Q: The target is DNA-directed RNA polymerases I, II, and III subunit RPABC3, from Nosematidae.

Target sequence: MILLNKKMVVSDIDKEGKLYSNVSRAYLKADDSTEIVLDYHSILLRISKDDVLYLQLFEGEEKVECEYQMNGMVYKIEDLDGRVEVWISFGGLLMIQKIAKDQIVGLNDRSRVSLAISKV

Starting nanobody, numbered sequentially along the chain: QVQLVESGGGVVQPGRSLRLSCAASGSIFGIEKMGWYRQAPGKQRELVASIHRDFDLTNYADSVKGRFTISRDNSKNTMYLQMNSLKPEDTAVYYCYAIQIPRYEGELGKLYDYWGQGTQVTVSS

Modelled complex:
């Protein structure tokens, strides 16, 4: 099941400094007010501020054609007045997604998910 | 382990301000989010405001937008809630809250929730 399928712009990278070697934090924004904070392996994925990324978030661990893919689990979903904040861990790499509640259907705590990323 | 200690509650008249503080101590590495929940008598606990480590993801309950401001001082490991234009419906016990994800073990990350003991805010005329 596809949970997110969206072009997003890198608004910043590591703006609070790096905490981990070879791990960077990207800040992603979309036109529909979706925001994502994403930890990623900076050696395996090379991106810069203002890059446009195509993100696919889907249930399961199926390998798909993309430049970078991580498998993980949903740890927390928080309802915030018609929006949701979704916390996903990819083997210790964090993704936090703030998105309209009507764009998240069928996602539960402990759901196994994959994130696939390609540069546009 | 993380300990959260709230301060700054009290009794004030409508229209006045209070500033709540929450100090985090202990094994604080990996705290990604802190926030405030409140619970009025006979009501369910509700999110008031939250702030992520990087400040790009702040959230406010609609009932406090424009009146309350959450902020974080990472050098002091302290979170603040500035509560302006207080109303009687803001009366509640306010709880500090934190989410920690330690990332040192290489397995699926564990998410730890921490709560303070709460501080009373009473707004009455």
């Amino acid at each position: 099941m596809i949970l997110l399928n969206k072009k997003m712009v890198v608004s910043d990278i590591d703006k609070e400094g790096k905490l981990y070697s070879n791990v960077s934090r990207a800040y992603l924004k979309a036109d529909d007010s979706t925001e994502i904070v994403l930890d990623y392996h900076s050696i395996l994925l090379r991106i810069s501020k203002d890059d446009v990324l195509y993100l696919q978030l889907f249930e399961g661990e199926e390998k798909v054609e993309c430049e970078y893919q991580m498998n993980g689990m949903v740890y927390k979903i928080e309802d915030l007045d018609g929006r949701v904040e979704v916390w996903i861990s990819f083997g210790g790499l964090l993704m936090i997604q703030k998105i309209a509640k009507d764009q998240i259907v069928g996602l539960n705590d402990r759901s196994r998910v994959s994130l696939a990323i390609s540069k546009v | 382990q993380v300990q959260l200690v709230e301060s700054g509650g009290g009794v004030v008249q409508p229209g006045r301000s209070l500033r709540l503080s929450c100090a985090a101590s202990g094994s604080i590495f990996g705290i990604e989010k802190m926030g405030w929940y409140r619970q009025a008598p006979g009501k369910q606990r509700e999110l008031v405001a939250s702030i992520h480590r990087d400040f790009d993801l702040t959230n406010y309950a609609d009932s406090v937008k424009g009146r309350f401001t959450i902020s974080r001082d990472n050098s002091k490991n302290t979170m603040y809630l500035q509560m302006n234009s207080l109303k009687p419906e803001d009366t509640a016990v306010y709880y500090c809250y934190a989410i920690q994800i330690p990332r040192y073990e290489g397995e699926l990350g564990k998410l730890y929730d921490y709560w303070g003991q709460g501080t009373q805010v009473t707004v009455s005329s």

A: Every structure and every effect on binding described here is computed rather than measured.

Q: What does the binder mutation N59E do to complex formation?

A: Complex formation is predicted to be disfavoured, so the starting design remains the template, meaning the best design so far. N59, in CDR2, rests against target L80 and hydrogen-bonds to target K98. The glutamate candidate cannot be placed reliably, but a negative charge may sit poorly near target E85.

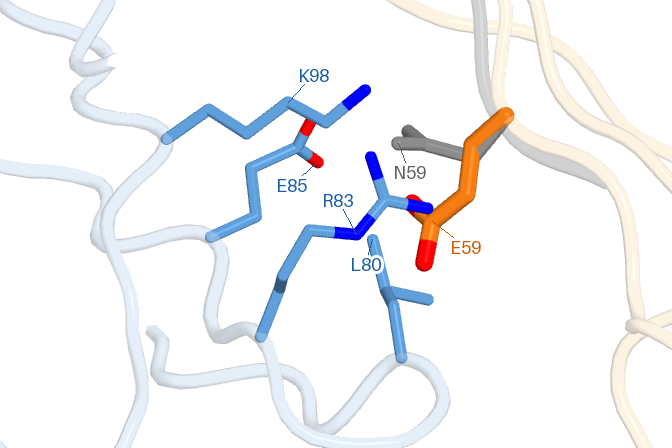
N59E laid onto the template's pose, with the old side chain gray, the new one orange, and target L80, R83, E85 and K98 blue. Here and below, any dashes link polar atoms that lie close in one sampled model; the text counts only contacts that most of the models share.

Q: Is H52Y likely to make the binder stickier?

A: No, it is predicted to be less sticky. H52, in CDR2, hydrogen-bonds to target E85 and fits against target W87 and I96. Tyrosine yields no dependable model of the complex, perhaps because its longer side chain cannot occupy that space and keep the bond.

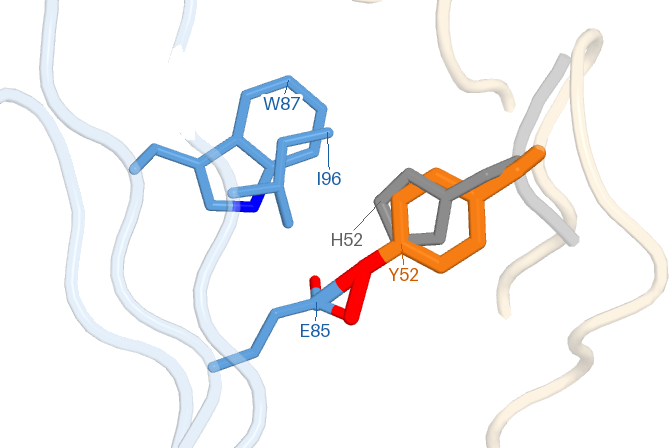
H52Y with target E85, W87 and I96.

Q: How is I101Y expected to bind relative to the template?

A: Predicted binding improves, and this candidate becomes the template. I101, in CDR3, lies against target W87 and L94. Tyrosine gives up W87 but keeps L94, reaches target Y75 and G92, and hydrogen-bonds to target S89 and the G92 backbone. A ring tipped with a hydroxyl seems to suit this hydrophobic patch with a polar edge. Elsewhere, binder D54 gains contact with target K15, and binder L111 with target W87.

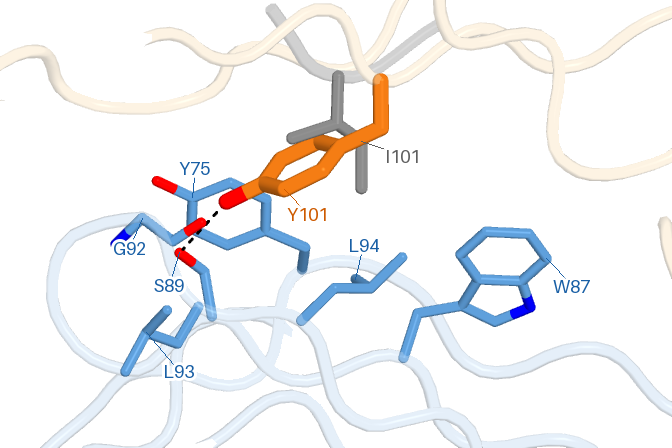
I101Y with target Y75, W87, S89, G92 and L94.

Q: Is D113R favourable or unfavourable for binding?

A: Strongly unfavourable, by prediction. D113, in CDR3, forms a salt bridge with target K76. No trustworthy pose emerges with arginine, and the likely reason is that reversing the charge turns attraction into repulsion.

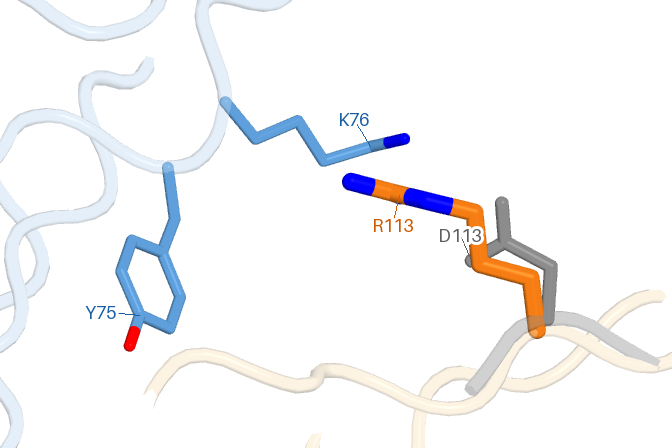
D113R laid onto the template's pose, with target Y75 and K76.

Q: What is the prediction for complex formation with L111G?

A: It is predicted to be disfavoured. L111, in CDR3, nestles against the rings of target Y75 and W87, whereas the glycine candidate has no reliable placement. Removing the side chain presumably loses that hydrophobic fit and may loosen the loop.

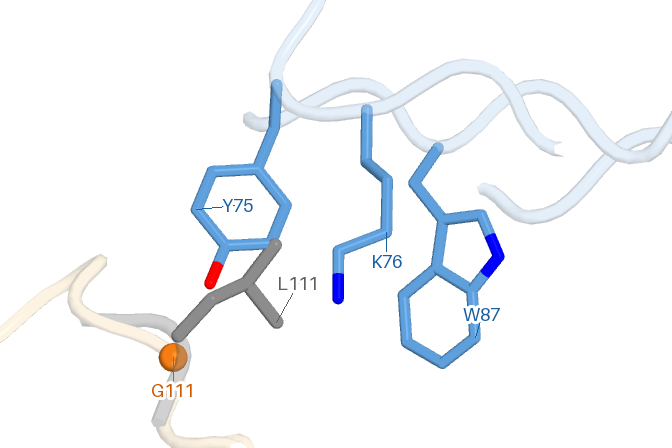
L111G with target Y75, K76 and W87.

Q: Would L111K make the binder stickier?

A: No, it is expected to be much less sticky, and how it would sit is uncertain. Lysine probably matches target Y75 and W87 less well than leucine does, and it would bring a positive charge near target K76.

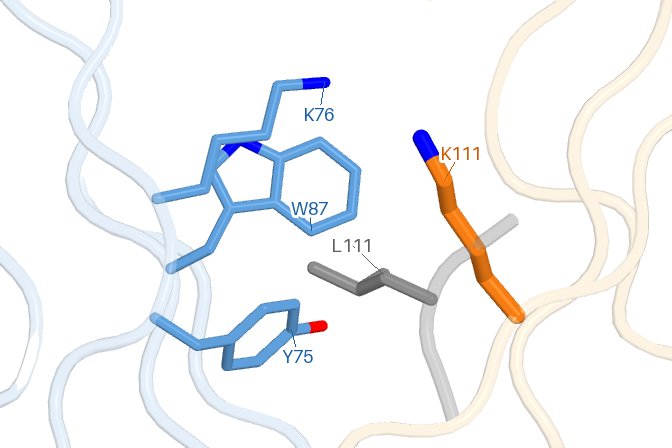
L111K with target Y75, K76 and W87.

Q: How does L57W compare with the template?

A: Binding is expected to improve, and the mutation joins I101Y in the template. L57, in CDR2, touches target E35, V37 and K98. Tryptophan keeps these, extends to target E85, I96 and Q97, and hydrogen-bonds to E35. Its broad ring plausibly covers these strands better while supplying a hydrogen-bond donor.

The surroundings shift too. Binder F29 and F55 gain contact with target L19 and V37, respectively, and binder R53 is no longer near the similarly charged target R25. Binder D54 and D56 lose their interactions with target K15, including a salt bridge.

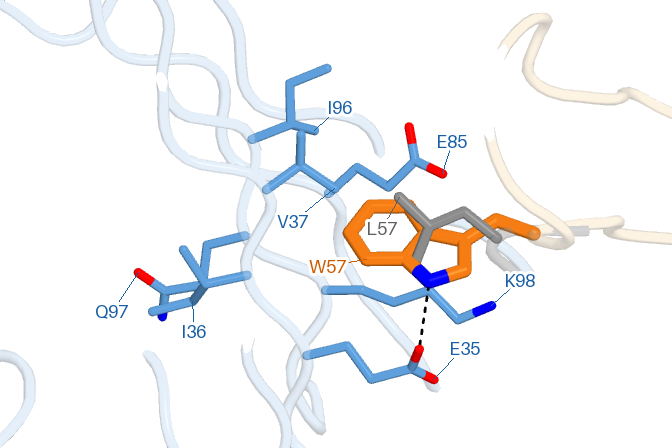
L57W with target E35, V37, E85, I96, Q97 and K98.

Q: Does I99Y count as favourable or unfavourable?

A: Favourable for predicted binding, so it is carried into the template. I99, in CDR3, sits against target K76 and W87. Tyrosine retains both and adds packing and a hydrogen bond with target E78, which suggests a benefit from reaching a polar partner without giving up the existing fit. Binder L47 also meets target L80, binder W57 reaches target I36, and binder N59 bonds to target K98, while binder F29 leaves target L19.

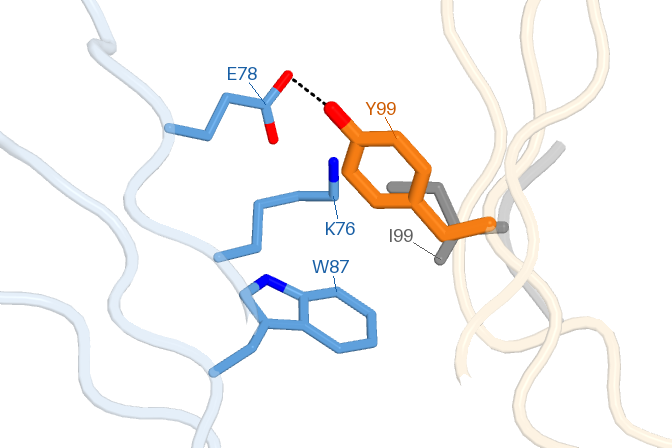
I99Y with target K76, E78 and W87.

Q: How should E105P affect complex formation?

A: It is predicted to be strongly disfavoured. E105, in CDR3, has no consistent target contact, while proline touches target Y20, V23 and L93. Binder F29 regains target L19, but binder W57 loses target Q97 and binder N59 loses its bond to target K98. These contacts do not explain so large a drop, though proline may constrain the loop awkwardly.

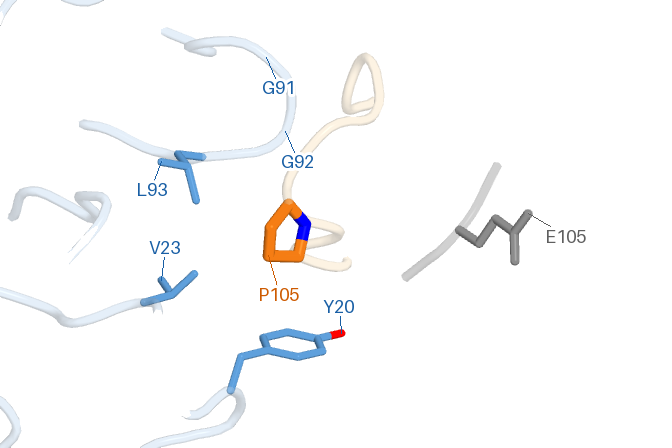
E105P, with the old binder laid onto the new pose, beside target Y20, V23 and L93.

Q: Is the binder likely to be stickier with K110R?

A: No, predicted binding is about unchanged, and the template keeps lysine. Either side chain at this CDR3 position only grazes target Y75, so a swap that preserves charge plausibly matters little, even though binder R103 loses contact with target L19.

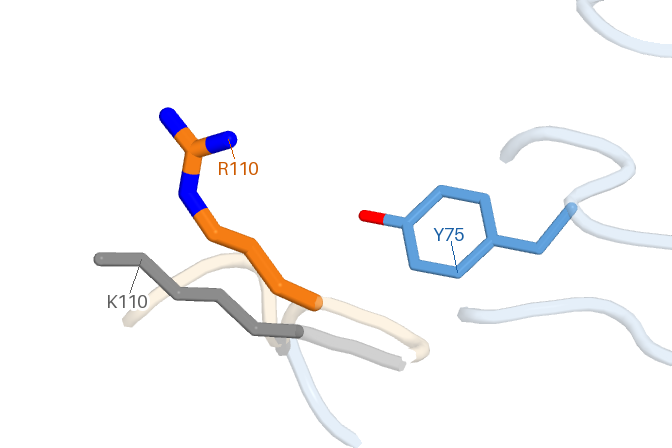
K110R with target Y75.

Q: What is expected of R103T relative to the template?

A: Binding is expected to be impaired. R103, in CDR3, lies along target L19 and Y20, makes a backbone hydrogen bond with Y20, and forms a salt bridge with target D39. Threonine keeps only the Y20 packing, and binder W57 loses target E85. Arginine's reach and charge appear to outweigh its closeness to the positive target R25.

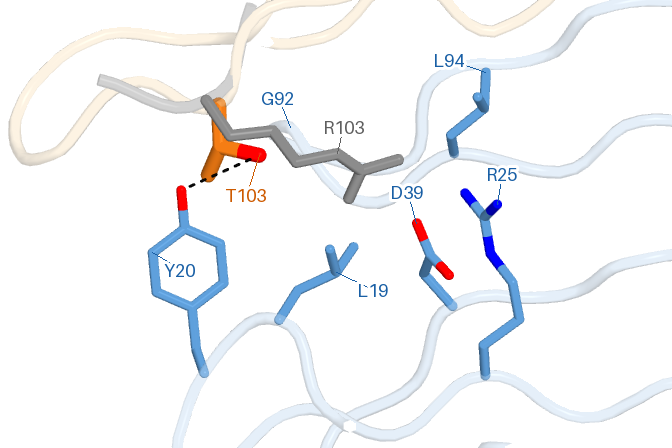
R103T with target L19, Y20, R25 and D39.

Q: Is L111F a favourable or an unfavourable mutation?

A: Very unfavourable for modelled binding. In this template, leucine contacts target Y75, K76 and W87, and phenylalanine trades K76 for target L94. Binder Y37 loses its hydrogen bond to target E78, while binder L47 and H52 lose target L80 and I96, respectively. The bulkier ring may nudge the wider interface out of position.

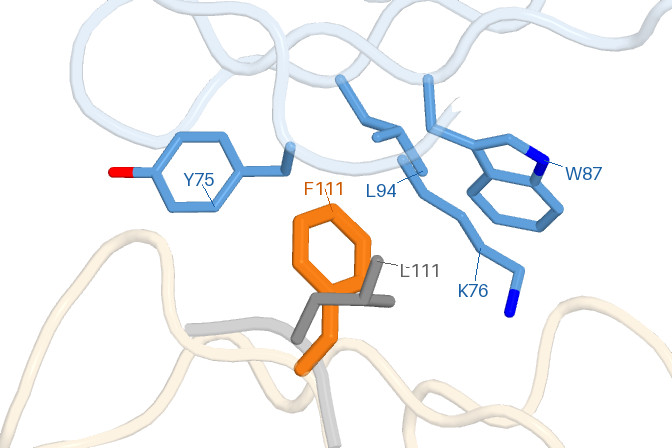
L111F with target Y75, K76, W87 and L94.

Q: What happens to complex formation with F55L?

A: It is predicted to be essentially unaffected, so the template keeps F55. This CDR2 ring leans on target Y27 and V37, whereas leucine merely brushes target E16. Binder F29 gains target Y20, but binder W57 loses target E85 and Q97, and binder Y101 loses target Y75. The contacts do not show why these losses cost so little.

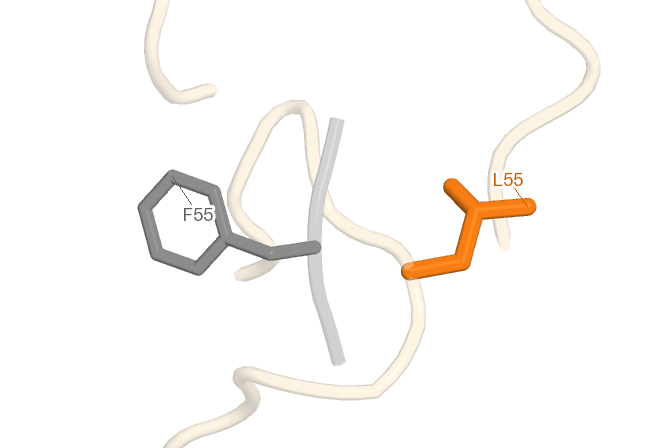
F55L, with the old binder laid onto the new pose and no target residue close enough to draw.

Q: Should L111Y make the binder stickier?

A: No, it is predicted to be far less sticky. Leucine's contacts with target Y75, K76 and W87 disappear, and tyrosine finds no stable replacement. Binder K33, Y37 and L47 lose their respective interactions with target W87, E78 and L80. Gains elsewhere, including a salt bridge from binder K65 to target D81, do not compensate. The ring may simply be too large for the site.

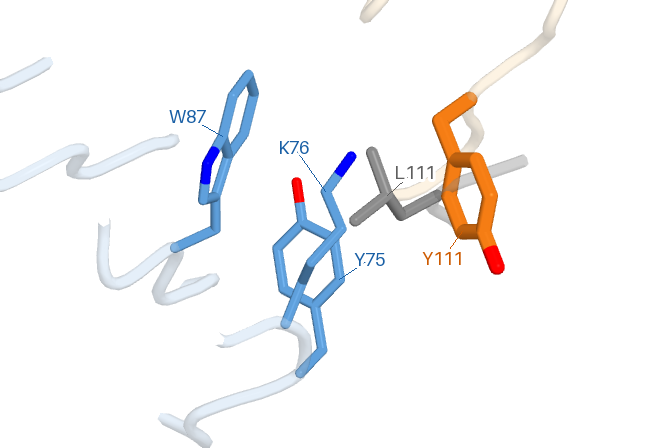
L111Y with target Y75, K76 and W87.

Q: Where does L111I stand against the template?

A: Computed binding is greatly impaired. Isoleucine still touches target Y75 and W87 but loses target K76, which alone hardly explains the size of the effect. Since isoleucine matches leucine in bulk but branches nearer the backbone, the site probably depends on exact shape.

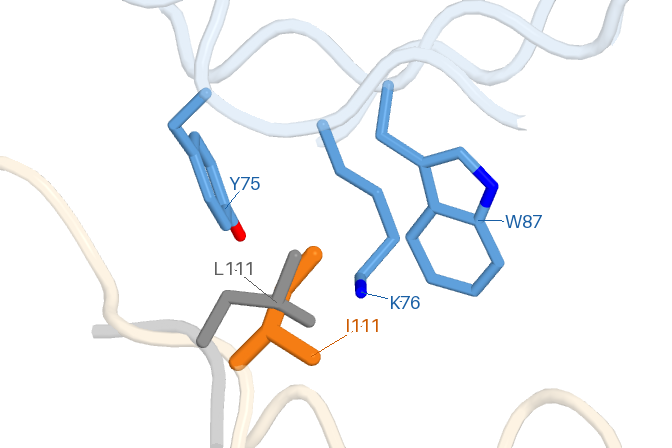
L111I with target Y75, K76 and W87.

Q: Would K33Y be favourable or unfavourable?

A: It is predicted to be highly unfavourable. K33, in CDR1, forms salt bridges with target E78 and E85 and lies against target W87. The tyrosine candidate cannot be positioned with confidence, presumably because a neutral ring cannot replace a positive charge between these acids.

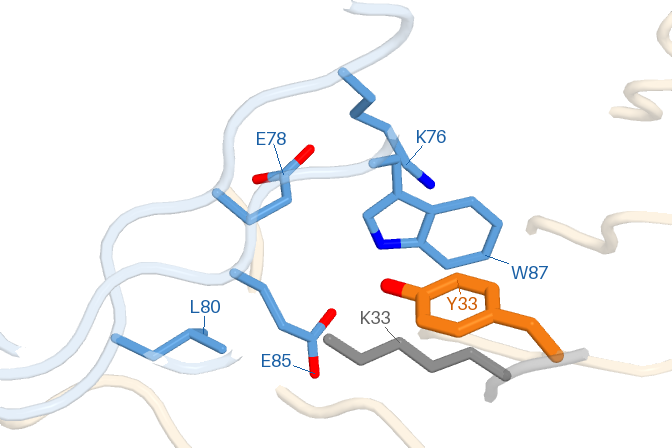
K33Y with target E78, E85 and W87.

Q: What effect should T58S have on complex formation?

A: Complex formation is predicted to be disfavoured. Threonine and serine at this CDR2 position both make only marginal contact with target K98, so the contacts leave the result unexplained.

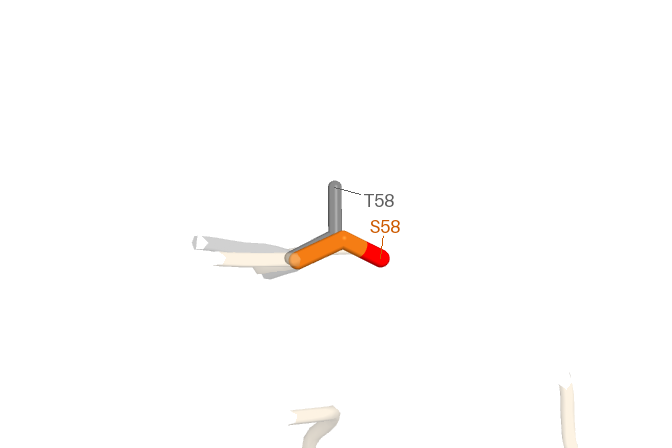
T58S, with no target residue close enough to draw.

Q: Is N59R likely to give a stickier binder?

A: No, it is expected to be less sticky. In this template, N59 touches target L80 and hydrogen-bonds to target E85 and K98. Arginine stays against L80 and bonds to its backbone instead. Binder K65 gains a salt bridge with target D81, but binder Y37 and D62 lose their bonds to target E78 and D81, respectively, and binder W57 loses target I36. Together with N59E, this suggests that a small neutral amide serves these oppositely charged neighbours better than a longer side chain of either charge.

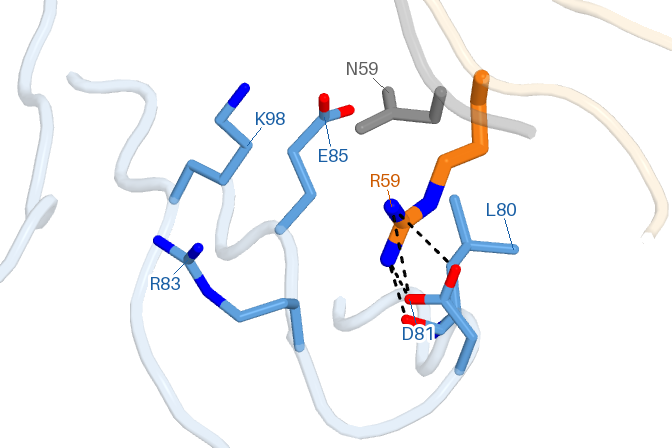
N59R with target L80, D81, E85 and K98.

Q: Which design comes out best overall?

A: The one carrying L57W, I99Y and I101Y. It is predicted to bind far better than the starting nanobody, with moderate confidence in the modelled interface.

Final sequence: QVQLVESGGGVVQPGRSLRLSCAASGSIFGIEKMGWYRQAPGKQRELVASIHRDFDWTNYADSVKGRFTISRDNSKNTMYLQMNSLKPEDTAVYYCYAYQYPRYEGELGKLYDYWGQGTQVTVSS

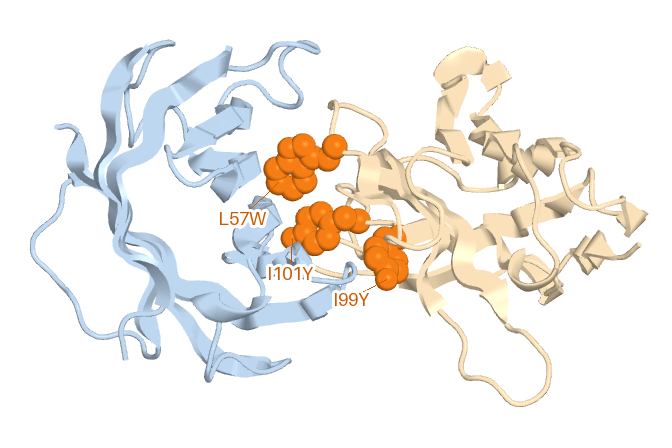
The whole final complex, with the target pale blue, the binder pale orange, and the side chains from L57W, I99Y and I101Y as orange spheres.

Q: What does this target want from a binder?

A: The predictions favour aromatic side chains that both cover its strands and form hydrogen bonds: binder W57 with target E35, binder Y99 with target E78, and binder Y101 with target S89 and G92. They also favour matched charges, with binder K33 between target E78 and E85, binder D113 at target K76, and binder R103 at target D39. Binder E32 pairs with target R25 as well, though no candidate tests it.

Other positions appear to need a particular shape. Binder L111, against target Y75, K76 and W87, is preferred to glycine, lysine, phenylalanine, tyrosine and even isoleucine, and the compact polar binder residues H52, T58 and N59 are worth keeping. Binder positions 55 and 110 tolerate the conservative swaps tried. The predictions argue against breaking the tested salt bridges, putting a charge at binder position 59, or placing proline at binder position 105, where added contacts come with much weaker computed binding.